# Tuning a minibinder against a bacterial EIIA protein

The target is an EIIA 2 family protein of the phosphoenolpyruvate-dependent sugar phosphotransferase system, from Gammaproteobacteria.

Target sequence: MAALPVDRSEVLTYIGNEMLAKGVVHDTWPQALIAREAEFPTGIMLEQHAIAIPHCEAIHAKSSAIYLLRPTNKVHFQQADDDNDVAVSLVIALIVENPQQQLKLLRCLFGKLQQPDIVETLITLPETQLKEYFTKYVLDSDE

Starting minibinder, 64 residues: FDIEMIIELALEELAQTDDPRMRMILRFILRIGERQLKRYIKRLVPGSPEHRRVVALLRRVEAQ

Computed backbone of the complex, before any changes:
């Protein structure tokens, strides 16, 4: 049963392969993602759930993209803002082309994902509806 | 280094907004950035131009 990502390393490897297949990253991106997460962890405990937002330097990107992965079982990431681990229910990988874009995405994500109902929906919604919901209610929704 | 640029941009935005919710979000981003800078400093040669630049940036974040 080697196809299901079950820990942080497997999750990041899976995402790397998916982004290579979609043509949105250079060949260097998958290893850069893993290395960046090891040095600068991105786990974040929100009000009721934990997420991770793995990303790496823009030089590895061909175009911007966001990839959502809901692990079957919660996956441990280290927290960004302290030395603890969190059990992550949602992984939001960011492929960014520049720091201005990155800051804009981080502000948007942290502003919207503080709403527990949005996060609960992202975790429970049928997979086929996830991309449309995220686009409409997290990325495109203003106050 | 992207971390430095994100922190510079966040500091600039924090100086320009009065919105309490946006200020809270920017401070959270800066707290994460502060931890990243402290880890990054350990890789730099003490006294180098890069080390001095990063130390100066860290001081600006700590003042927030």
């Amino acid at each position: 049963m080697a196809a299901l990502p079950v820990d942080r390393s497997e999750v990041l490897t899976y995402i790397g392969n998916e982004m290579l297949a979609k043509g949105v990253v250079h060949d260097t991106w998958p290893q850069a993602l893993i290395a960046r997460e090891a040095e600068f962890p991105t786990g974040i405990m929100l009000e009721q759930h934990a997420i991770a937002i793995p990303h790496c330097e823009a030089i590895h990107a061909k175009s911007s993209a966001i990839y959502l992965l809901r692990p079957t079982n919660k996956v441990h990431f280290q927290q960004a803002d302290d030395d603890n681990d969190v059990a992550v229910s949602l992984v939001i990988a960011l492929i960014v082309e520049n720091p201005q874009q990155q800051l804009k995405l981080l502000r948007c994500l942290f502003g919207k994902l503080q709403q527990p109902d949005i996060v609960e929906t992202l975790i429970t919604l049928p997979e086929t509806q996830l991309k449309e919901y995220f686009t409409k209610y997290v990325l495109d929704s203003d106050e | 280094f992207d971390i430095e640029m994100i922190i510079e941009l966040a500091l600039e935005e924090l100086a320009q907004t009065d919105d309490p919710r946006m200020r809270m979000i920017l401070r959270f981003i800066l707290r994460i950035g502060e931890r990243q800078l402290k880890r990054y400093i350990k890789r730099l040669v003490p006294g180098s131009p890069e080390h001095r630049r990063v130390v100066a940036l860290l001081r600006r974040v700590e003042a927030q």

Two binder helices face the site. Helix 1 lies mainly along target P99, Q100, Q102 and L103, with its start near target E57. Helix 2 runs from the target helix bearing R107, F110 and G111 to the target loops holding A80 to D83, E39 and F40.

All structures and outcomes here come from comparing computer-predicted interfaces, and none is measured. Each variant mutates the binder and is compared with the parent sequence, the best design up to that point.

## 1. I29M+R31F

Problem: In helix 2, binder I29 rests against target L103, L106, R107 and F110, while binder R31 forms a salt bridge with target D81. What does I29M+R31F do?

Solution: The variant is predicted to bind worse. M29 keeps the same neighbors, but F31 hardly reaches target D81. Losing the charge pair may hurt, as may the greater flexibility of methionine; the two effects cannot be separated.

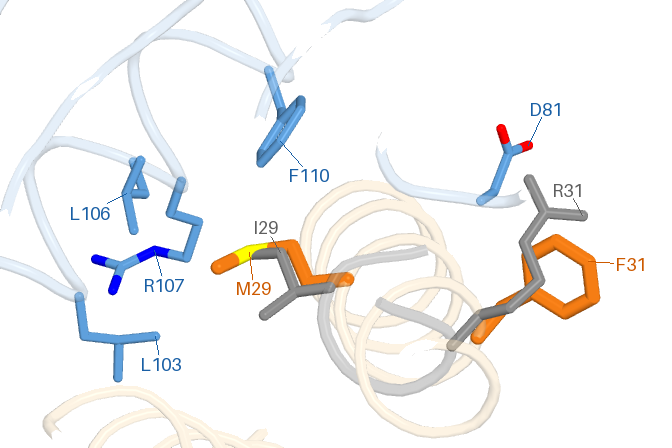
I29M+R31F, with old side chains in gray, new ones in orange, and target D81, L103, L106, R107 and F110 in blue. The close-ups each come from a single predicted structure, whose polar contacts are dashed; the text counts only contacts that most of the models share.

## 2. I29R

Problem: Binder I29 sits among target L103, L106, R107 and F110. How does I29R fare?

Solution: By the model, it is far less likely to bind, and no reliable pose emerges. The probable cause is a positive charge forced into a largely nonpolar patch, next to the like charge of target R107.

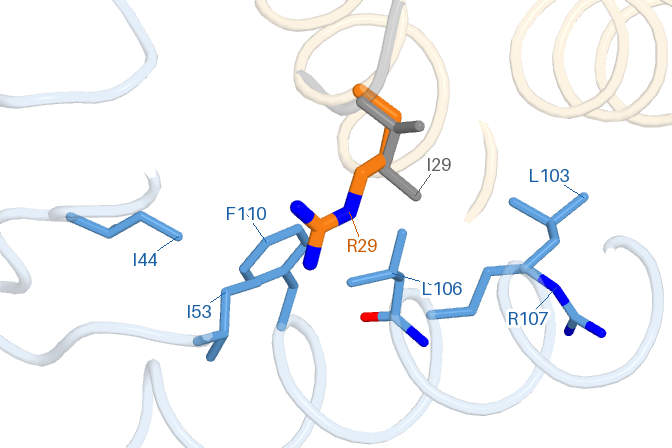
I29R laid onto the parent's pose, with target I44, I53, L103, L106, R107 and F110.

## 3. I6H+Q36M

Problem: Binder I6, in helix 1, touches target P99, Q102 and L103, and binder Q36, in helix 2, touches target F40. What follows from I6H+Q36M?

Solution: Much worse binding is predicted. M36 still meets target F40, but H6 loses target P99, and binder R21 lets go of target G111. A polar ring may fit poorly where an aliphatic side chain sat, though Q36M could share the blame.

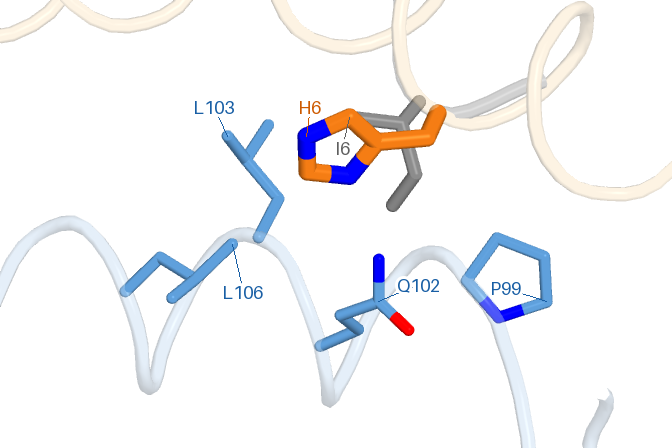
I6H beside target P99, Q102, L103 and L106.

## 4. A10V+R35K

Problem: Binder A10, in helix 1, contacts target L103. Binder R35, in helix 2, lies against target D81 and D82 and pairs with D83. How does A10V+R35K compare?

Solution: It is predicted to bind about as well, so the parent sequence stays. V10 still contacts target L103. K35 keeps target D82 and the D83 salt bridge but leaves D81, and binder I25 slips off target R107. Both mutations preserve their chemical class, which may explain the tolerance.

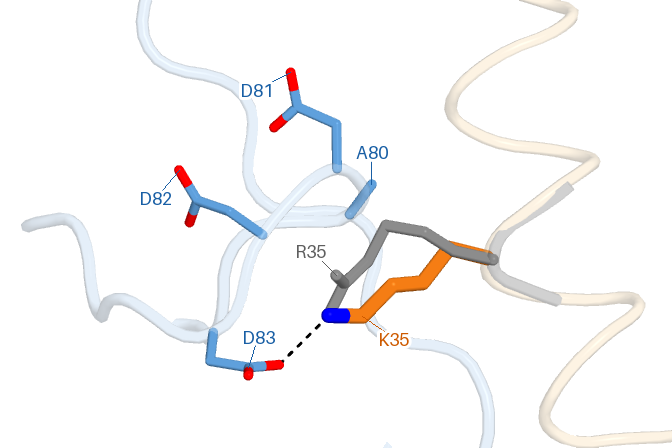
R35K with target A80, D81, D82 and D83.

## 5. R43K

Problem: Binder R43, late in helix 2, leans on target E39 and forms a salt bridge with it. What is the effect of R43K?

Solution: The modelled likelihood of binding is essentially unchanged, and the mutation is not kept. K43 retains the salt bridge without the packing, while binder R39 gains contact with target F40. Either positive side chain seems adequate here.

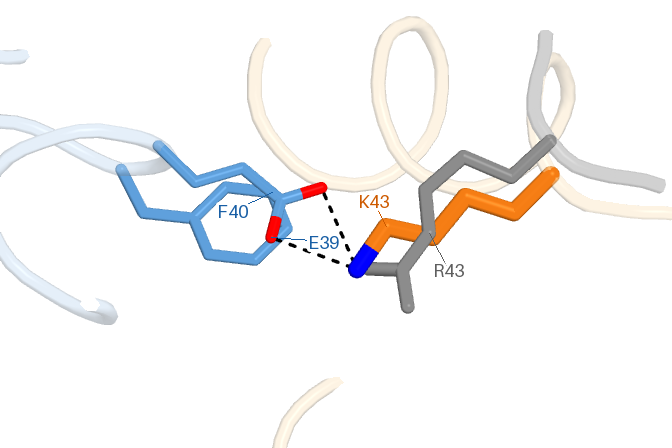
R43K near target E39 and F40.

## 6. L9F

Problem: Binder L9, in helix 1, lies over target P99 and Q100. What happens with L9F?

Solution: The model makes this variant less likely to bind. F9 touches the same residues. Elsewhere, binder D2 gains target P99, binder R39 gains target F40, and binder R43 stops packing against target E39. These shifts do not clearly explain the decline; perhaps a flat ring fits less well than leucine.

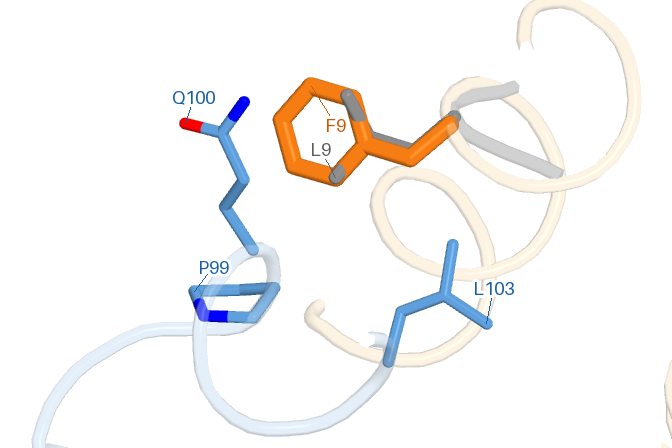
L9F with target P99, Q100 and L103.

## 7. D2R

Problem: Binder D2, at the start of helix 1, sits against target E57. What does reversing its charge with D2R do?

Solution: The variant is predicted to bind far worse. R2 only grazes target E57 and forms no salt bridge, despite their opposite charges. That alone hardly explains so large a drop. Aspartate may supply a local fit that arginine cannot, and negative charge generally stabilizes the start of a helix.

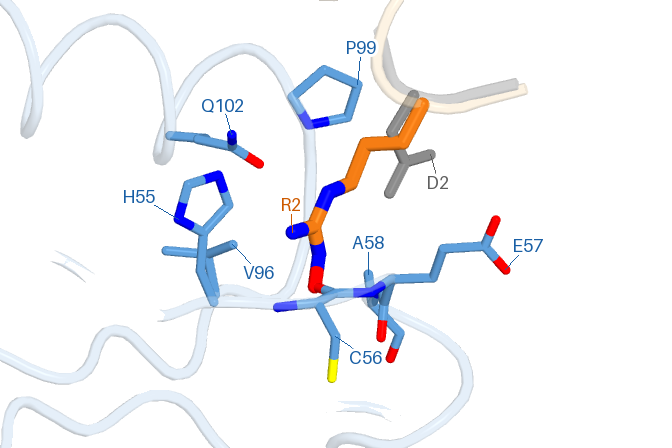
D2R among target H55, E57, A58, P99 and Q102.

## 8. A10W+R21Q

Problem: Binder A10 touches target L103. Binder R21, early in helix 2, contacts target G111 and hydrogen bonds to its backbone. How does A10W+R21Q turn out?

Solution: Binding is far less likely, by the model, which cannot place the binder with confidence. Valine was tolerated at position 10 in variant 4, so tryptophan may simply be too large. R21Q is not tested alone and could also contribute.

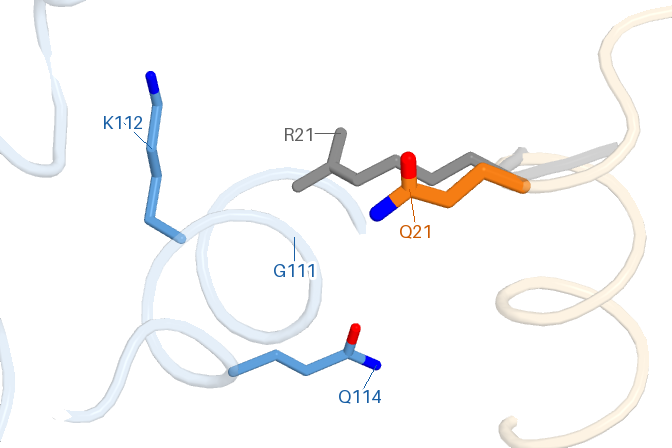
R21Q laid onto the parent's pose, with target G111, K112 and Q114.

## 9. I25V+R43V

Problem: In helix 2, binder I25 contacts target R107 and G111, and binder R43 pairs with target E39. What comes of I25V+R43V?

Solution: The prediction is for worse binding. V25 touches target R107 and F110, while V43 has no stable partner. Binder R21 also loses its packing against target G111, and binder R31 its salt bridge to target D81. The missing charge pairs are a plausible cause, though the smaller residue at position 25 may matter too.

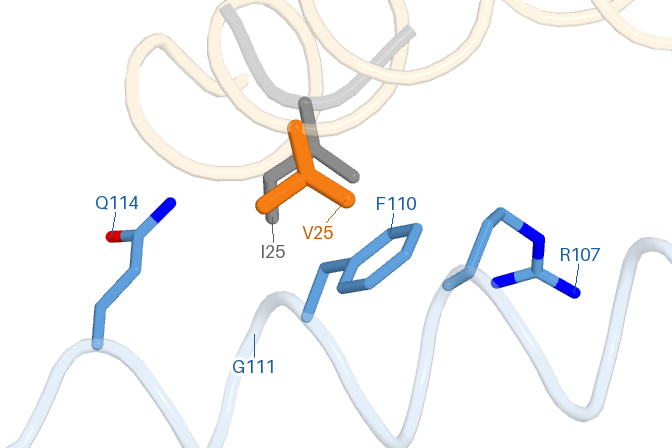
I25V beside target R107, F110, G111 and Q114.

## 10. I25E+I32L

Problem: Binder I25 meets target R107 and G111; two turns along helix 2, binder I32 meets target A80. What does I25E+I32L do?

Solution: This pair is predicted to bind much worse. E25 gains a salt bridge with target R107 but lies near the like charge of target D142. L32 shifts to target F110, and binder R21 loses target G111. Repulsion and the cost of stripping water from a carboxylate may outweigh the new bridge, although I32L is not ruled out.

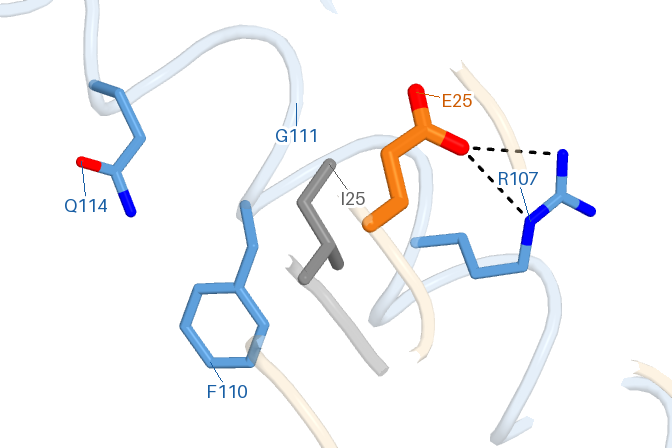
I25E with target R107, F110, G111 and Q114.

## 11. R31K+Q36I

Problem: Binder R31 lies against target D81 and pairs with its charge, and binder Q36 touches target F40. How does R31K+Q36I fare?

Solution: It is less likely to bind, by the model. K31 holds the salt bridge but loses the packing. I36 still touches target F40, though binder I3 no longer does. Arginine may offer more than charge, or the branched isoleucine may disturb the fit around target F40.

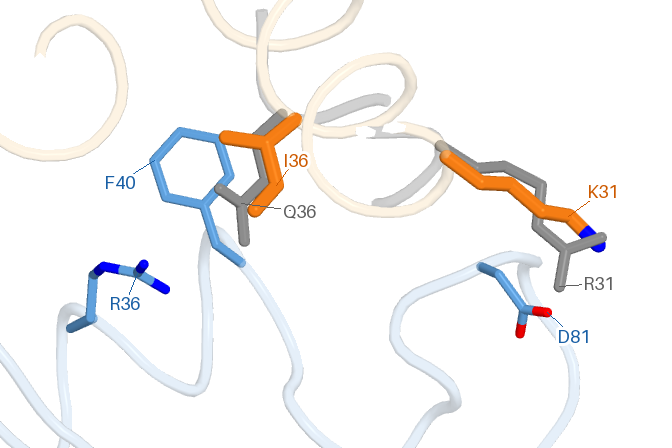
R31K+Q36I with target R36, F40 and D81.

## 12. R39K

Problem: Binder R39, in helix 2, hydrogen bonds to the backbone of target E39 and forms a salt bridge with target D83. What changes with R39K?

Solution: Predicted binding stays about level, and the parent sequence is retained. K39 keeps the hydrogen bond and trades the bridge for contact with target F40, while binder R21 gains a salt bridge with target E143. The lost bridge seems either dispensable or compensated.

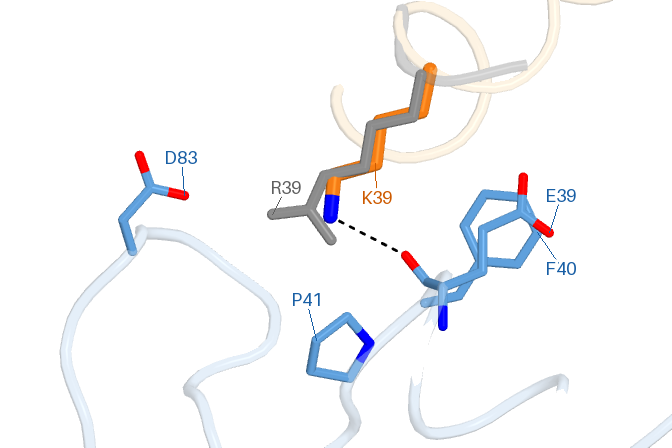
R39K among target E39, F40, P41 and D83.

## 13. R31P+R35Y

Problem: Binder R31 and R35 form salt bridges with target D81 and D83, respectively. What is the result of R31P+R35Y?

Solution: The model finds binding far less likely and gives no trustworthy pose. Both charges facing this acidic loop are gone, and proline tends to break a helix. Either could account for the result.

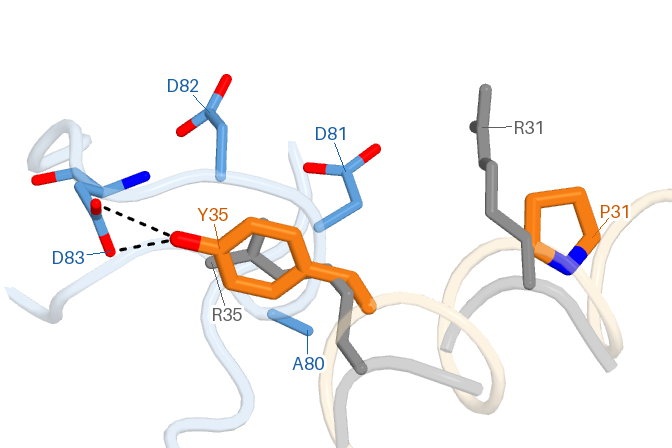
R31P+R35Y with target A80, D81, D82 and D83.

## 14. D2K+R43G

Problem: Binder D2 touches target E57, and binder R43 pairs with target E39. How does D2K+R43G compare with the parent sequence?

Solution: Far worse binding is predicted, and the binder's placement is uncertain. The resemblance to D2R points toward D2K, but glycine also removes a salt bridge and may loosen helix 2.

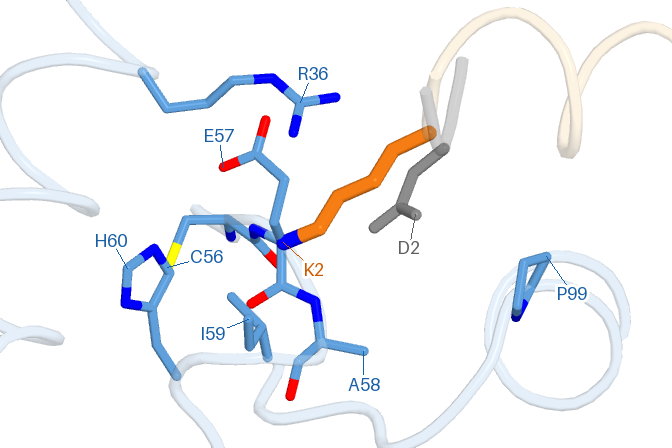
D2K laid onto the parent's pose, with target R36, E57, A58, H60 and P99.

## 15. Y40I

Problem: Binder Y40, in helix 2, makes only glancing contact with target F40. What does Y40I do?

Solution: The variant is predicted to bind better and becomes the parent sequence. Binder I40 now packs against target F40, as binder I3 and Q36 do. The compact aliphatic side chain probably fits against this ring more readily than tyrosine does.

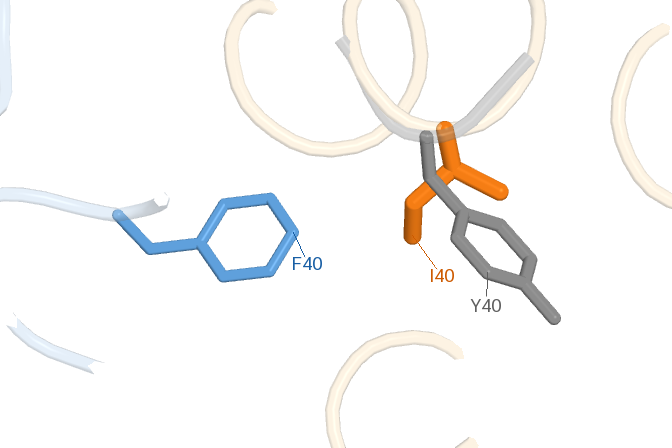
Binder Y40I beside target F40.

## 16. D2E

Problem: In the new parent sequence, binder D2 touches target E57 and P99 and hydrogen bonds to the backbone of target A58. What happens with D2E?

Solution: By the model, it is about as likely to bind, so D2 stays. E2 keeps target E57 and the hydrogen bond but leaves target P99, and binder R39 loses its bridge to target D83. Either carboxylate can accept a hydrogen bond from the backbone, which may be what arginine and lysine lacked.

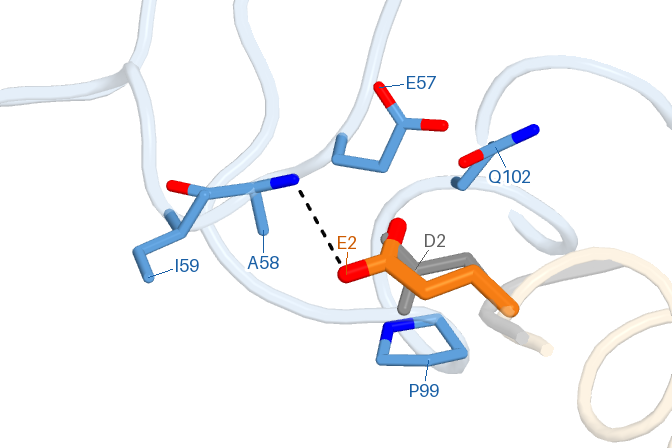
D2E with target E57, A58, I59, P99 and Q102.

## 17. I6V+E13Q

Problem: In helix 1, binder I6 contacts target P99, Q102 and L103. Binder E13 lies against target L103 and R107, forming a salt bridge with the latter. How does I6V+E13Q fare?

Solution: The model rates it more likely to bind, and both mutations join Y40I in the parent sequence. V6 keeps the same neighbors, while Q13 replaces the packing and salt bridge with a hydrogen bond to target R107. The contacts do not readily explain the gain. Valine may fit more comfortably, or a neutral amide may cost less to bury, but neither mutation is isolated.

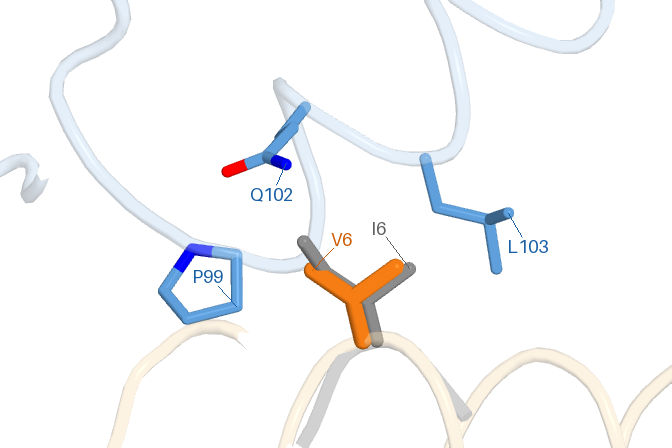
I6V beside target P99, Q102 and L103.

## 18. D2A

Problem: Binder D2 now touches target P99 and E57, close to the latter's negative charge. It has a backbone hydrogen bond with target E57 and also bonds to the backbone of target A58. What does D2A do?

Solution: It is predicted to bind far worse, with no dependable pose, and the parent sequence stands. Alanine removes any repulsion but also the carboxylate. Together with the other mutations here, this suggests that the acid's hydrogen bonding or helix stabilization outweighs the nearby like charge.

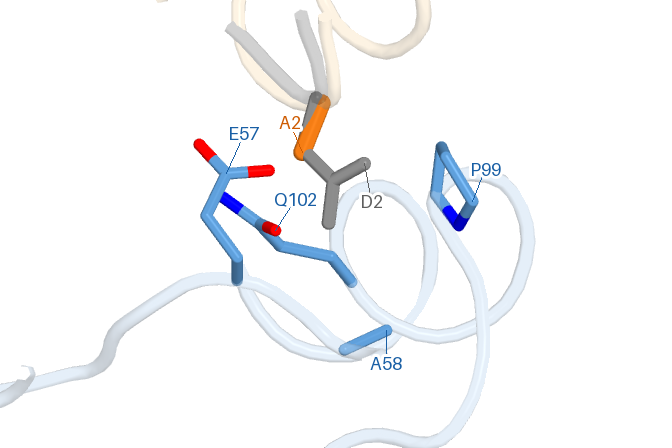
D2A laid onto the parent's pose, with target E57, A58, P99 and Q102.

## What this target wants from a binder

The best design is variant 17, which carries I6V+E13Q+Y40I and is predicted to bind far better than the start, with a confidently modelled interface.

Final sequence: FDIEMVIELALEQLAQTDDPRMRMILRFILRIGERQLKRIIKRLVPGSPEHRRVVALLRRVEAQ

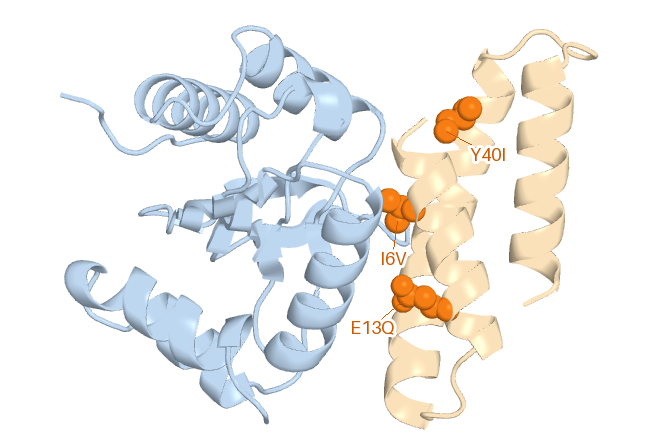
The final complex, with the target pale blue, the binder pale orange and side chains that differ from the start as orange spheres.

On helix 1, the predictions favor an acid at binder position 2, near the target A58 backbone. Along target P99 to L103, they favor aliphatic binder residues: valine at 6, leucine at 9 and something small at 10. Glutamine at 13, facing target R107, is supported only in combination with V6.

On helix 2, they favor keeping isoleucine at binder positions 25 and 29, against the target helix around R107, and placing isoleucine at 40, against target F40. Positive residues at binder 31, 35 and 43 suit target D81, D83 and E39, and lysine appears acceptable at binder 35, 39 and 43.

The clearest things to avoid in the binder are arginine or alanine at 2, arginine at 29 and, less severely, phenylalanine at 9. Lysine at 2, histidine at 6, tryptophan at 10, glutamate at 25 and proline at 31 are also suspect, though each appears only alongside another mutation.